# Substitutions in a minibinder against a Lachnospiraceae HD/PDEase domain-containing protein

The target was an HD/PDEase domain-containing protein from Lachnospiraceae.

Target sequence: MSGIDLEYARKSFQEYLSAYDAKDEKIKLKRVHTFCVVKAAEYITTREKISEEDRELALLIALLHDIGRFEQLKKYNSYDDNIMDHAKFGVQVLFEEGKIRDFIETDKYDEIIREAIYWHSAYQLPEMKDERILLHCKLIRDADKLDNFRVKATESLEAHFDVSKEIVETEEVSDNIMEAIREERSILRNERTTHLDMWVSYLAFIFDLNFASSFGYIQEHDYINHNIDRMNYTNPKTKERMEEVRKICLAYVEKRA

Starting minibinder sequence: MEFDLEDFAYLTERELLKKMVKMAKEHGEEAIEILKRIIKENARNFNYPPKFLKKLEEVLEKVIEDEDFDDDFDDIFDRIN

Predicted complex (target, then binder):
Amino acid sequence: MSGIDLEYARKSFQEYLSAYDAKDEKIKLKRVHTFCVVKAAEYITTREKISEEDRELALLIALLHDIGRFEQLKKYNSYDDNIMDHAKFGVQVLFEEGKIRDFIETDKYDEIIREAIYWHSAYQLPEMKDERILLHCKLIRDADKLDNFRVKATESLEAHFDVSKEIVETEEVSDNIMEAIREERSILRNERTTHLDMWVSYLAFIFDLNFASSFGYIQEHDYINHNIDRMNYTNPKTKERMEEVRKICLAYVEKRA
Amino acid sequence: MEFDLEDFAYLTERELLKKMVKMAKEHGEEAIEILKRIIKENARNFNYPPKFLKKLEEVLEKVIEDEDFDDDFDDIFDRIN
Repeated sequence: MSGIDLEYARKSFQEYLSAYDAKDEKIKLKRVHTFCVVKAAEYITTREKISEEDRELALLIALLHDIGRFEQLKKYNSYDDNIMDHAKFGVQVLFEEGKIRDFIETDKYDEIIREAIYWHSAYQLPEMKDERILLHCKLIRDADKLDNFRVKATESLEAHFDVSKEIVETEEVSDNIMEAIREERSILRNERTTHLDMWVSYLAFIFDLNFASSFGYIQEHDYINHNIDRMNYTNPKTKERMEEVRKICLAYVEKRA
Repeated sequence: MEFDLEDFAYLTERELLKKMVKMAKEHGEEAIEILKRIIKENARNFNYPPKFLKKLEEVLEKVIEDEDFDDDFDDIFDRIN
């Protein structure tokens, strides 16, 4: 027996959330995100034929990965990790304050859980020798990025950008961003100048995915096309660049699925 | 029986399969009505794989038609995926 009981852990998670305003829209969105990341982790672990024990562990890590977001939102009403790092705070809640025992009685997975949560939002993983820790870091990073595609497919564009959709539709995709896409590499936060640079950077998450089934997930939901097609690009140079982005991203996904 | 769709939003694919098969055995066509509501709101609220939901509907139809349907959930889940 792994000692992991997802139904029990989910009840404890909901009890933890009782301290936060259930009607707050940002709280609601993070609840939905959390459960969708659990489903993405199930999708990957099932299709990669990962053991039942590691699947159960991956689902628990997914349930807990953003636990630091709720206090971040309550205290600061902001997702800005420069103000408060949600991954580091999540580790503090679970392991320094000891809340991890509310979700799982055994401590045998604690190092794996700690490392996976700590690194889940980092630009890249450090070198890791423990293959099981590395596996779970990759699983949660993929599952989280996959749900980012859903969020970008459904969230208000105006709320995301804090400007009108029509303004963003006139912008350009910068030369250095196109270079990154052609090189099939992810994009750093500080490389982005326009709102469209930001938008393309979310598509570039495909270059950091670790599992074939993650690409299958993207194809099943058609996220490349959906996210590009949310806007009607009025700048002719941008129309051409977005079609190039589409072609590169679709080919990359197809090759890796 | 009335069901709150929010109670389904946190379930994994495996958990949804188990719950829906049980509901189909106990409540028949009501289970399919609920699944159709989940399908309608899927992209926004549930985000189950579309192929999974399509095959789950087929499974529920068989459960309703066959009193002796074997509910080995691991086997059913493997056949869906």

Every structure and binding effect described here was computed rather than measured.

## Round 1: T12V/R14D

Binder T12 lay against target E42, while binder R14 formed a salt bridge with E42 and hydrogen-bonded to target T46. Our calculations indicated that T12V/R14D was neutral toward complex formation, so the starting design remained the reference, the best design so far. V12 preserved the packing, whereas D14 lost the arginine's bonds and brought a like charge near E42. New packing of binder R44 and N47 against target T154 and C36 may have compensated.

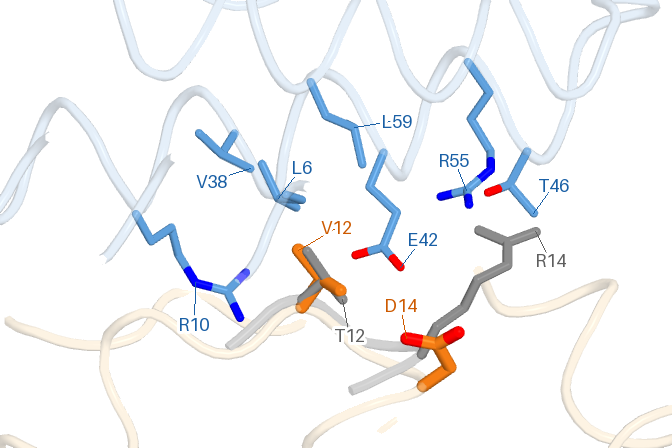
T12V/R14D, with old side chains gray, new ones orange, and target residues including E42, T46 and R55 blue. Here and below, any dashes link polar atoms that lie close in one sampled model; a bond that most other predictions lack is treated as absent in the text.

## Round 2: L11S/E15K

Binder L11 only grazed the target, while E15 formed a salt bridge with target R10. With L11S/E15K, predicted binding came out weaker than for the reference. S11 stayed peripheral, and K15 paired with target E7 but sat close to R10, whose repulsion plausibly outweighed the new attraction.

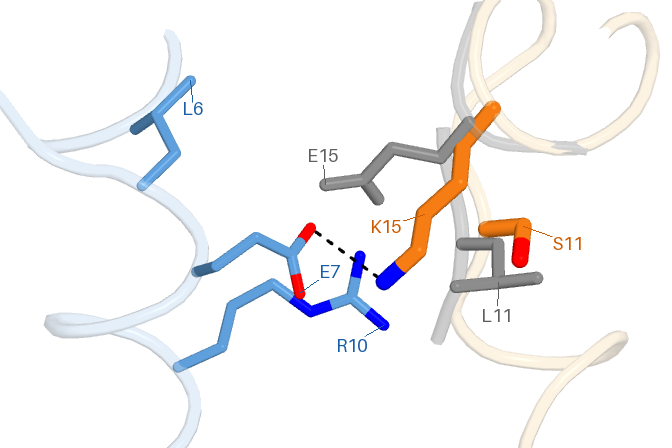
L11S/E15K beside target L6, E7 and R10.

## Round 3: E13N/N81D

Binder E13 rested against target E42 despite their shared charge and made a backbone hydrogen bond to it. The binder's terminal N81 hydrogen-bonded to target R47. Due to E13N/N81D, the modelled interaction was severely undermined. Both new contacts looked favorable, with N13 adding a hydrogen bond to E42 and D81 a salt bridge to R47. The cost may have arisen nearby, where binder T12 lost its packing and R14 its side-chain bonds.

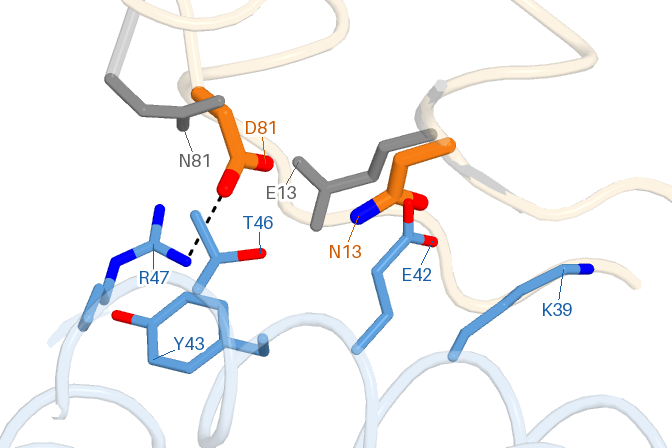
E13N/N81D with target E42, T46 and R47.

## Round 4: T12I/A43D

Binder T12 leaned on target E42, and A43, in another loop, brushed target R150 and T154. When the T12I/A43D variant was examined for binding, the prediction was a large loss relative to the reference. The binder could not be placed reliably, so no contacts explained the result. Since valine had been tolerated at position 12, the larger isoleucine may have been crowded, although D43 could equally have been responsible.

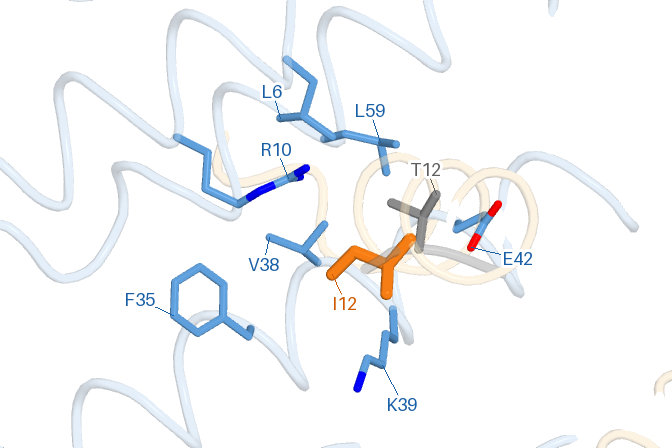
T12I overlaid on the reference pose, near target V38, K39 and E42.

## Round 5: E13D/R14K/F77N

Binder E13 and R14, in helix 2, engaged target E42, while F77, in helix 5, covered target T46. Swapped into the reference, E13D/R14K/F77N greatly impaired predicted binding. No dependable bound arrangement emerged. Charge was conserved throughout, suggesting that side-chain shape or the lost aromatic surface mattered.

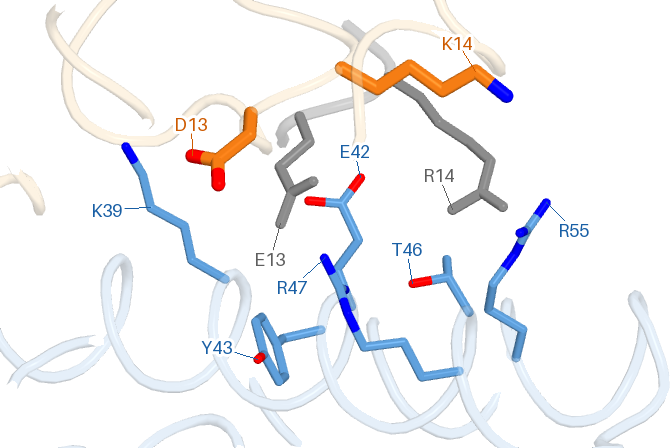
E13D/R14K with target E42, T46 and R55.

## Round 6: R14K/R44Y

Binder R14 bonded to target E42 and T46 and lay along target R55, whereas binder R44 scarcely reached target R150. Our calculations indicated that R14K/R44Y disfavored complex formation. K14 retained only the backbone hydrogen bond to E42, while Y44 gained a backbone bond to R150 and packing against target T154. Lysine lacks arginine's broad, flat hydrogen-bonding group, but the tolerance of aspartate in round 1 made this an incomplete explanation.

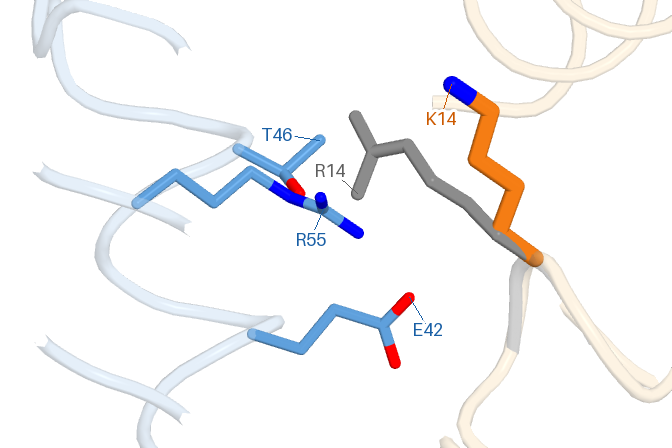
R14K facing target E42, T46 and R55.

## Round 7: Y10F/Y48I

The binder's loop tyrosines Y10 and Y48 rested on target F35 and K39, respectively. With Y10F/Y48I, computed binding came out far weaker than for the reference. F10 extended its contacts to target R10, Q14 and R31, but I48 left K39 and merely skimmed target H221. A branched side chain may have been a poor replacement for a ring lying along the lysine, though neither substitution was tested alone.

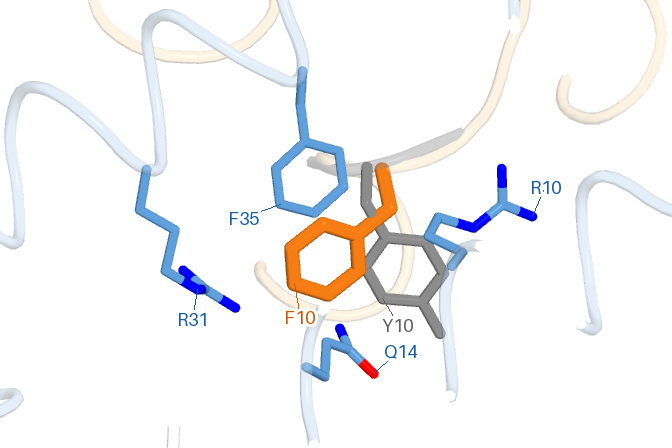
Y10F among target R10, Q14, R31 and F35.

## Round 8: E13A/K51E

Binder E13 and K51 contacted target E42 and E220, respectively, through packing and backbone hydrogen bonds. Under E13A/K51E, the predicted interaction was essentially undisturbed, and the reference was retained. The backbone bonds survived, probably explaining the tolerance, and E51 still lay against E220. Binder R14 lost its side-chain contacts, again suggesting that they were not indispensable.

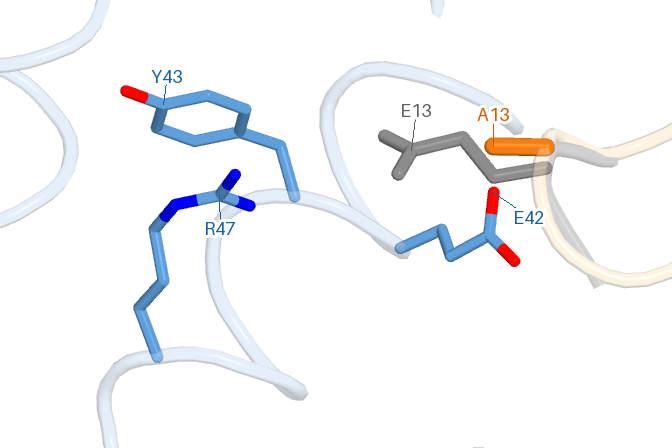
E13A beside target E42, Y43 and R47.

## Round 9: Y48F/F77A

Binder Y48 lay against target K39, and F77 against target T46. Binding was modelled for the Y48F/F77A variant, and the result was a loss relative to the reference. F48 kept its contact, but A77 no longer engaged the target, and binder R14 exchanged its side-chain bonds to target E42 and T46 for a salt bridge with target E52. Uncovering T46 seemed the likelier cause.

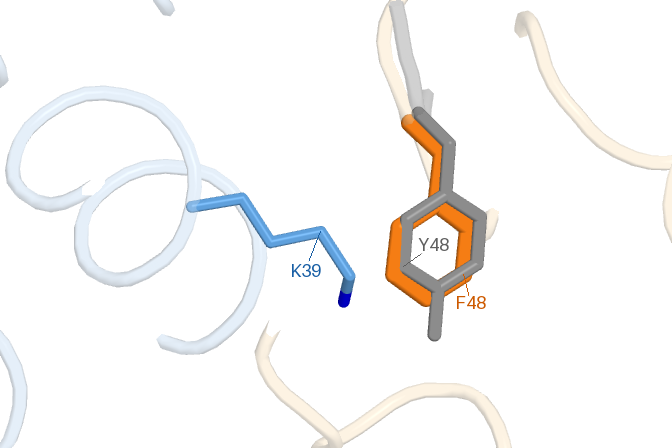
Y48F against target K39.

## Round 10: T12I/E13Q/N81Y

Binder T12 and E13 both touched target E42, and N81 hydrogen-bonded to target R47. Introduced into the reference, T12I/E13Q/N81Y sharply impaired predicted binding. The binder's position was too uncertain to assign contacts. The recurrence of I12 from round 4 pointed to crowding there, without isolating it.

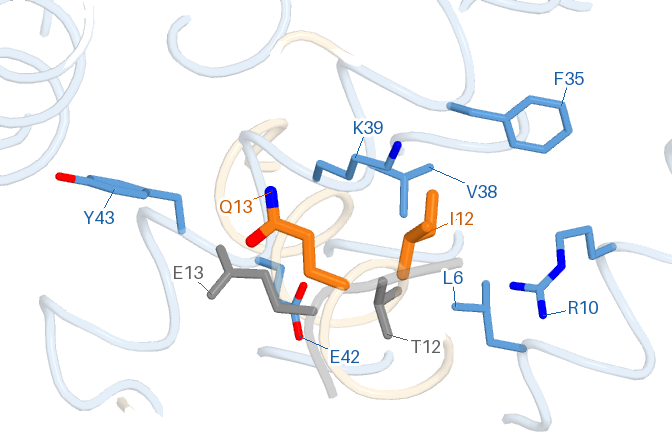
T12I/E13Q overlaid on the reference pose, near target V38, E42 and Y43.

## Round 11: Y10D/I80M/N81Q

Binder Y10 rested on target F35, I80 had no persistent target contact, and N81 bonded to target R47. Our calculations indicated that Y10D/I80M/N81Q favored complex formation, and this variant became the reference. D10 still touched F35 and added a salt bridge to target R31. The longer Q81 kept the R47 bond while reaching target T46, and M80 stayed off the interface. Charge pairing and added packing were both plausible sources of the gain.

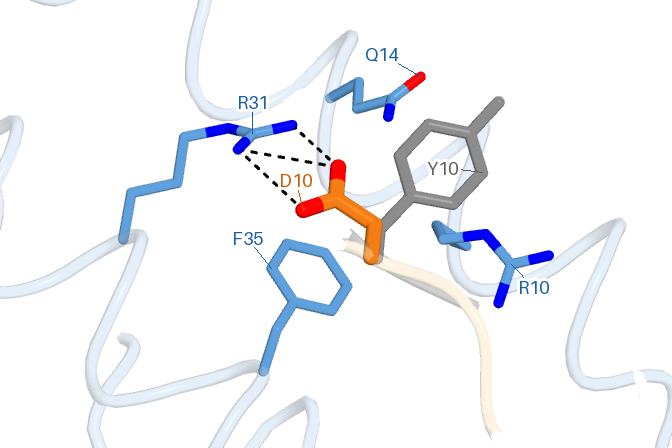
Y10D among target R10, Q14, R31 and F35.

## Round 12: R14W/F77L

Binder R14 and F77 converged on target T46, with R14 also pairing with target E42. With R14W/F77L, predicted binding came out much weaker than for the new reference. W14 kept only its backbone bond to E42, and L77 made no lasting contact. Withdrawing both side chains from T46 probably contributed, and hydrophobicity alone did not appear sufficient at position 77.

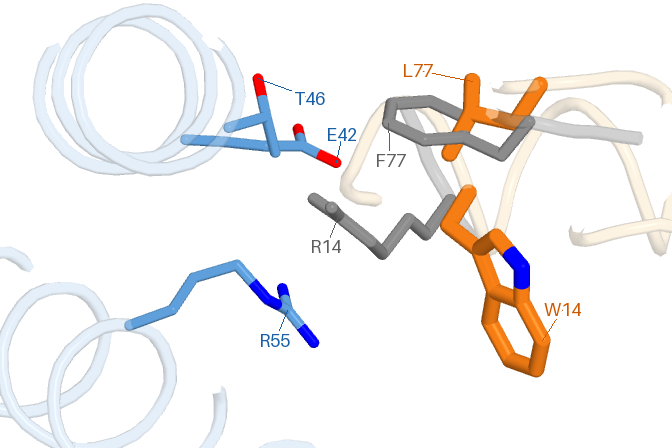
R14W/F77L around target E42, T46 and R55.

## Round 13: A9L/R14M/Y48F

Binder A9 made a backbone hydrogen bond to target K39, Y48 lay against that lysine, and R14 linked target E42 and T46. Due to A9L/R14M/Y48F, the computed interaction was undermined. L9 and F48 preserved their contacts, whereas M14 kept only the backbone bond. Binder P50 and K51 also lost contacts with target E220, so the penalty may have reflected a wider shift.

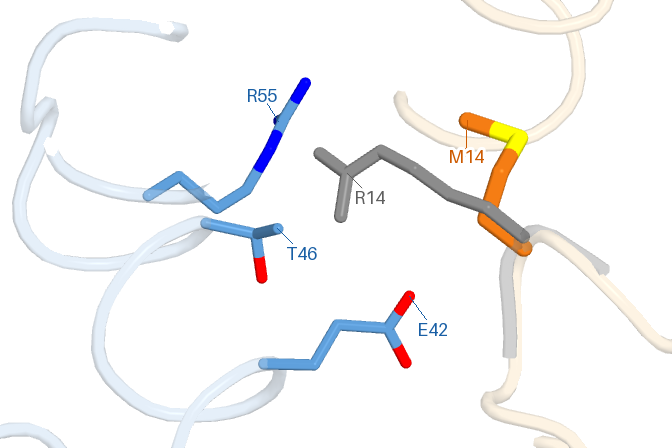
R14M facing target E42, T46 and R55.

## Round 14: T12H/E13F/P49E

Binder T12 and E13 sat against target E42, and P49 against target Y43. When binding was examined for T12H/E13F/P49E, the prediction was a large loss relative to the reference. No trustworthy placement was obtained, leaving the cause unresolved. Bulky rings near E42 and removal of a loop-stiffening proline were both candidates.

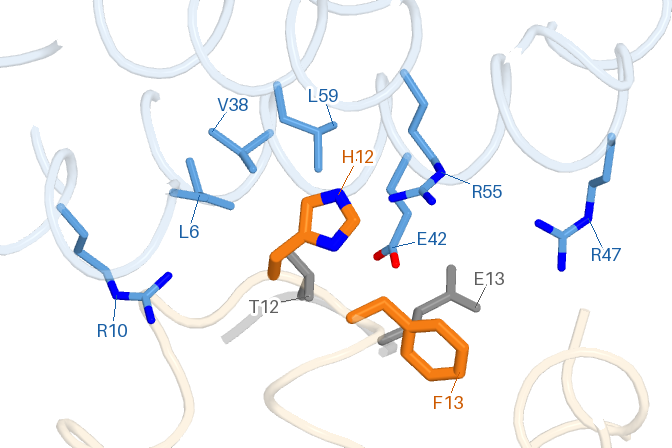
T12H/E13F overlaid on the reference pose, near target V38, E42 and R47.

## Round 15: E15Q/P49K

Binder E15 paired with target R10, while P49 met the ring of target Y43. Placed in the reference, E15Q/P49K strongly impaired predicted binding. The variant adopted no reliable pose. Glutamine cannot form a salt bridge and lysine lacks proline's rigid ring, so either substitution could have contributed.

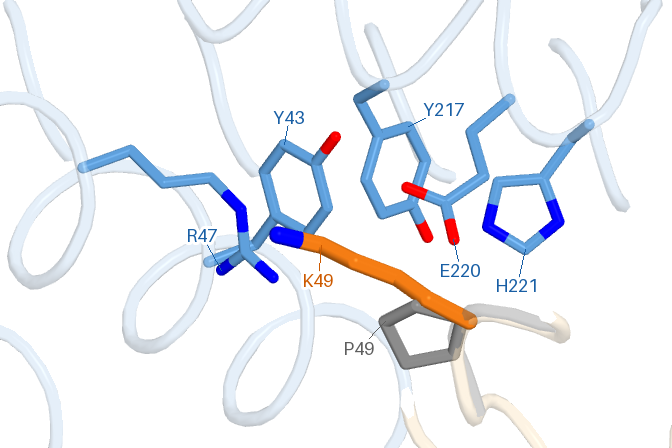
P49K overlaid on the reference pose, near target Y43, Y217 and H221.

## Round 16: A43G/F46H

Binder A43 lightly touched target T154, and F46 made a backbone hydrogen bond to target K39. Our calculations indicated that A43G/F46H favored complex formation, and both substitutions joined the reference. H46 lost the K39 bond and made only glancing contacts, but binder G43 and R44 gained backbone hydrogen bonds to target R150. Glycine's flexibility may have let the loop settle against that arginine, although a contribution from H46 could not be excluded.

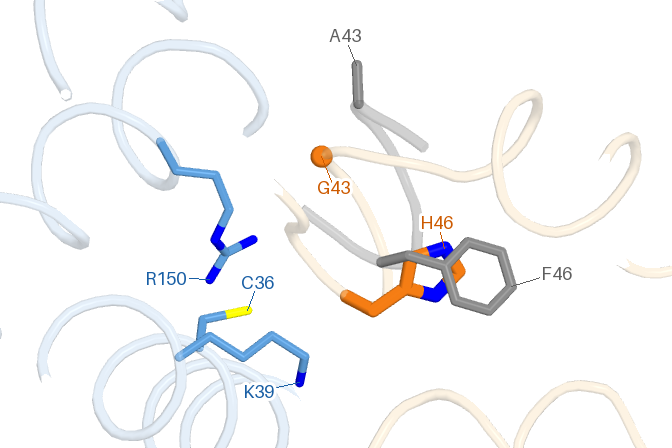
A43G/F46H beside target C36, K39 and R150.

## Round 17: N47G/K51R

Binder N47 nestled against target C36 and R150 and hydrogen-bonded to target Y217 and Y223, while binder K51 contacted target E220. With N47G/K51R, predicted binding came out about equal to that of the reference, which was kept. G47 gave up the tyrosine bonds, and R51 retained only its backbone bond. New backbone bonds from binder D10 and H46 to target R10 and K39 may have offset these losses.

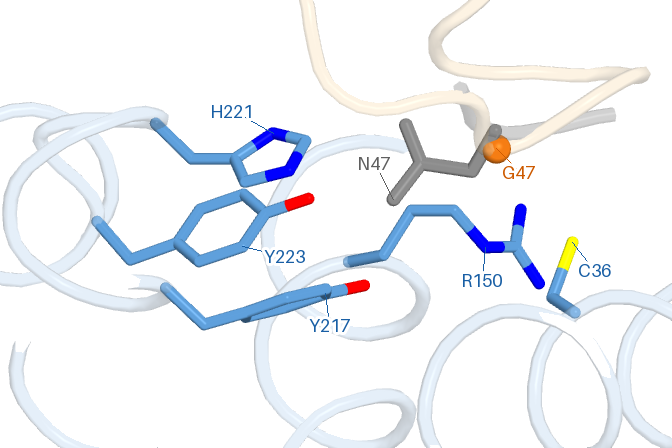
N47G among target C36, R150, Y217 and Y223.

## Round 18: E13D/F77K/Q81N

Binder E13 contacted target E42, F77 and Q81 both touched target T46, and Q81 also bonded to target R47. Due to E13D/F77K/Q81N, the modelled interaction was heavily undermined. D13 kept the glutamate's contacts, but K77 and N81 disengaged, and binder R14 again turned toward target E52. Because N81 had bonded to R47 in the starting design, the loss of F77 was the likelier source of this disruption.

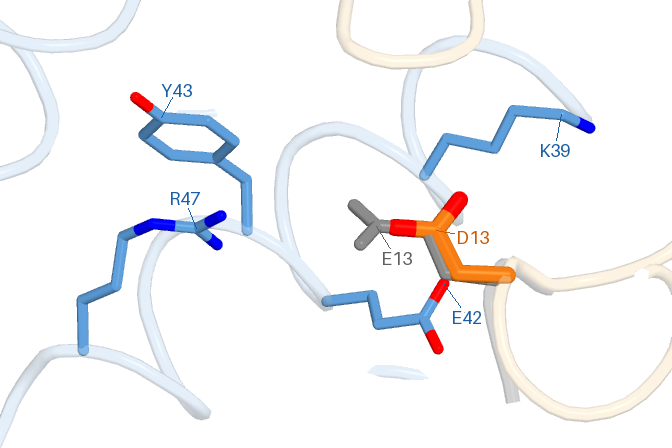
E13D beside target K39, E42, Y43 and R47.

## The final design and what the predictions favored

The best design was that of round 16, carrying Y10D/A43G/F46H/I80M/N81Q. It was predicted to bind better than the starting design, and its interface was modelled with confidence.

Final sequence: MEFDLEDFADLTERELLKKMVKMAKEHGEEAIEILKRIIKENGRNHNYPPKFLKKLEEVLEKVIEDEDFDDDFDDIFDRMQ

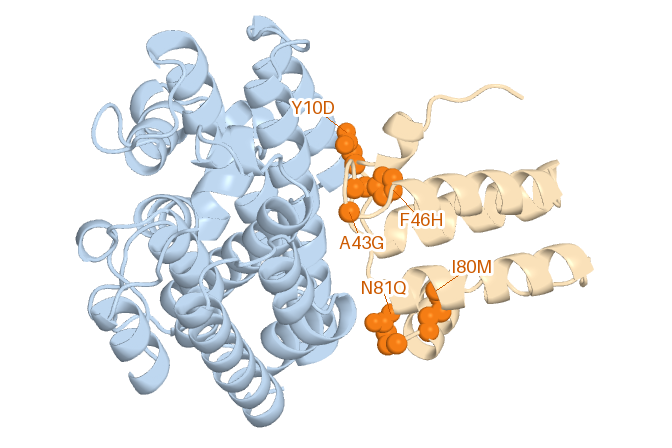
The final complex, with the target pale blue, the binder pale orange and side chains that differ from the start as orange spheres.

Because substitutions were always combined, preferences at single positions remained inferences. The predictions favored acidic binder residues facing the target's arginines, with D10 at target R31 and E15 at target R10. Around target T46 and R47, they favored the binder's aromatic F77 and the long, neutral amide of Q81. In the binder's central loop, they favored flexible G43 together with H46, followed by Y48 against target K39 and rigid P49 against target Y43.

Target E42 was held by backbone hydrogen bonds from binder positions 13 and 14. Glutamate or alanine was acceptable at position 13. Arginine was the safest choice at position 14, where aspartate was tolerated alongside V12 but lysine, methionine and tryptophan accompanied losses. Binder positions 47 and 51 appeared more permissive.

The predictions argued against side chains larger than threonine or valine at binder position 12, against removing the negative charge at position 15, and against replacing Y48, P49 or F77. They also gave little reward to a new salt bridge when the surrounding packing and hydrogen bonds were lost.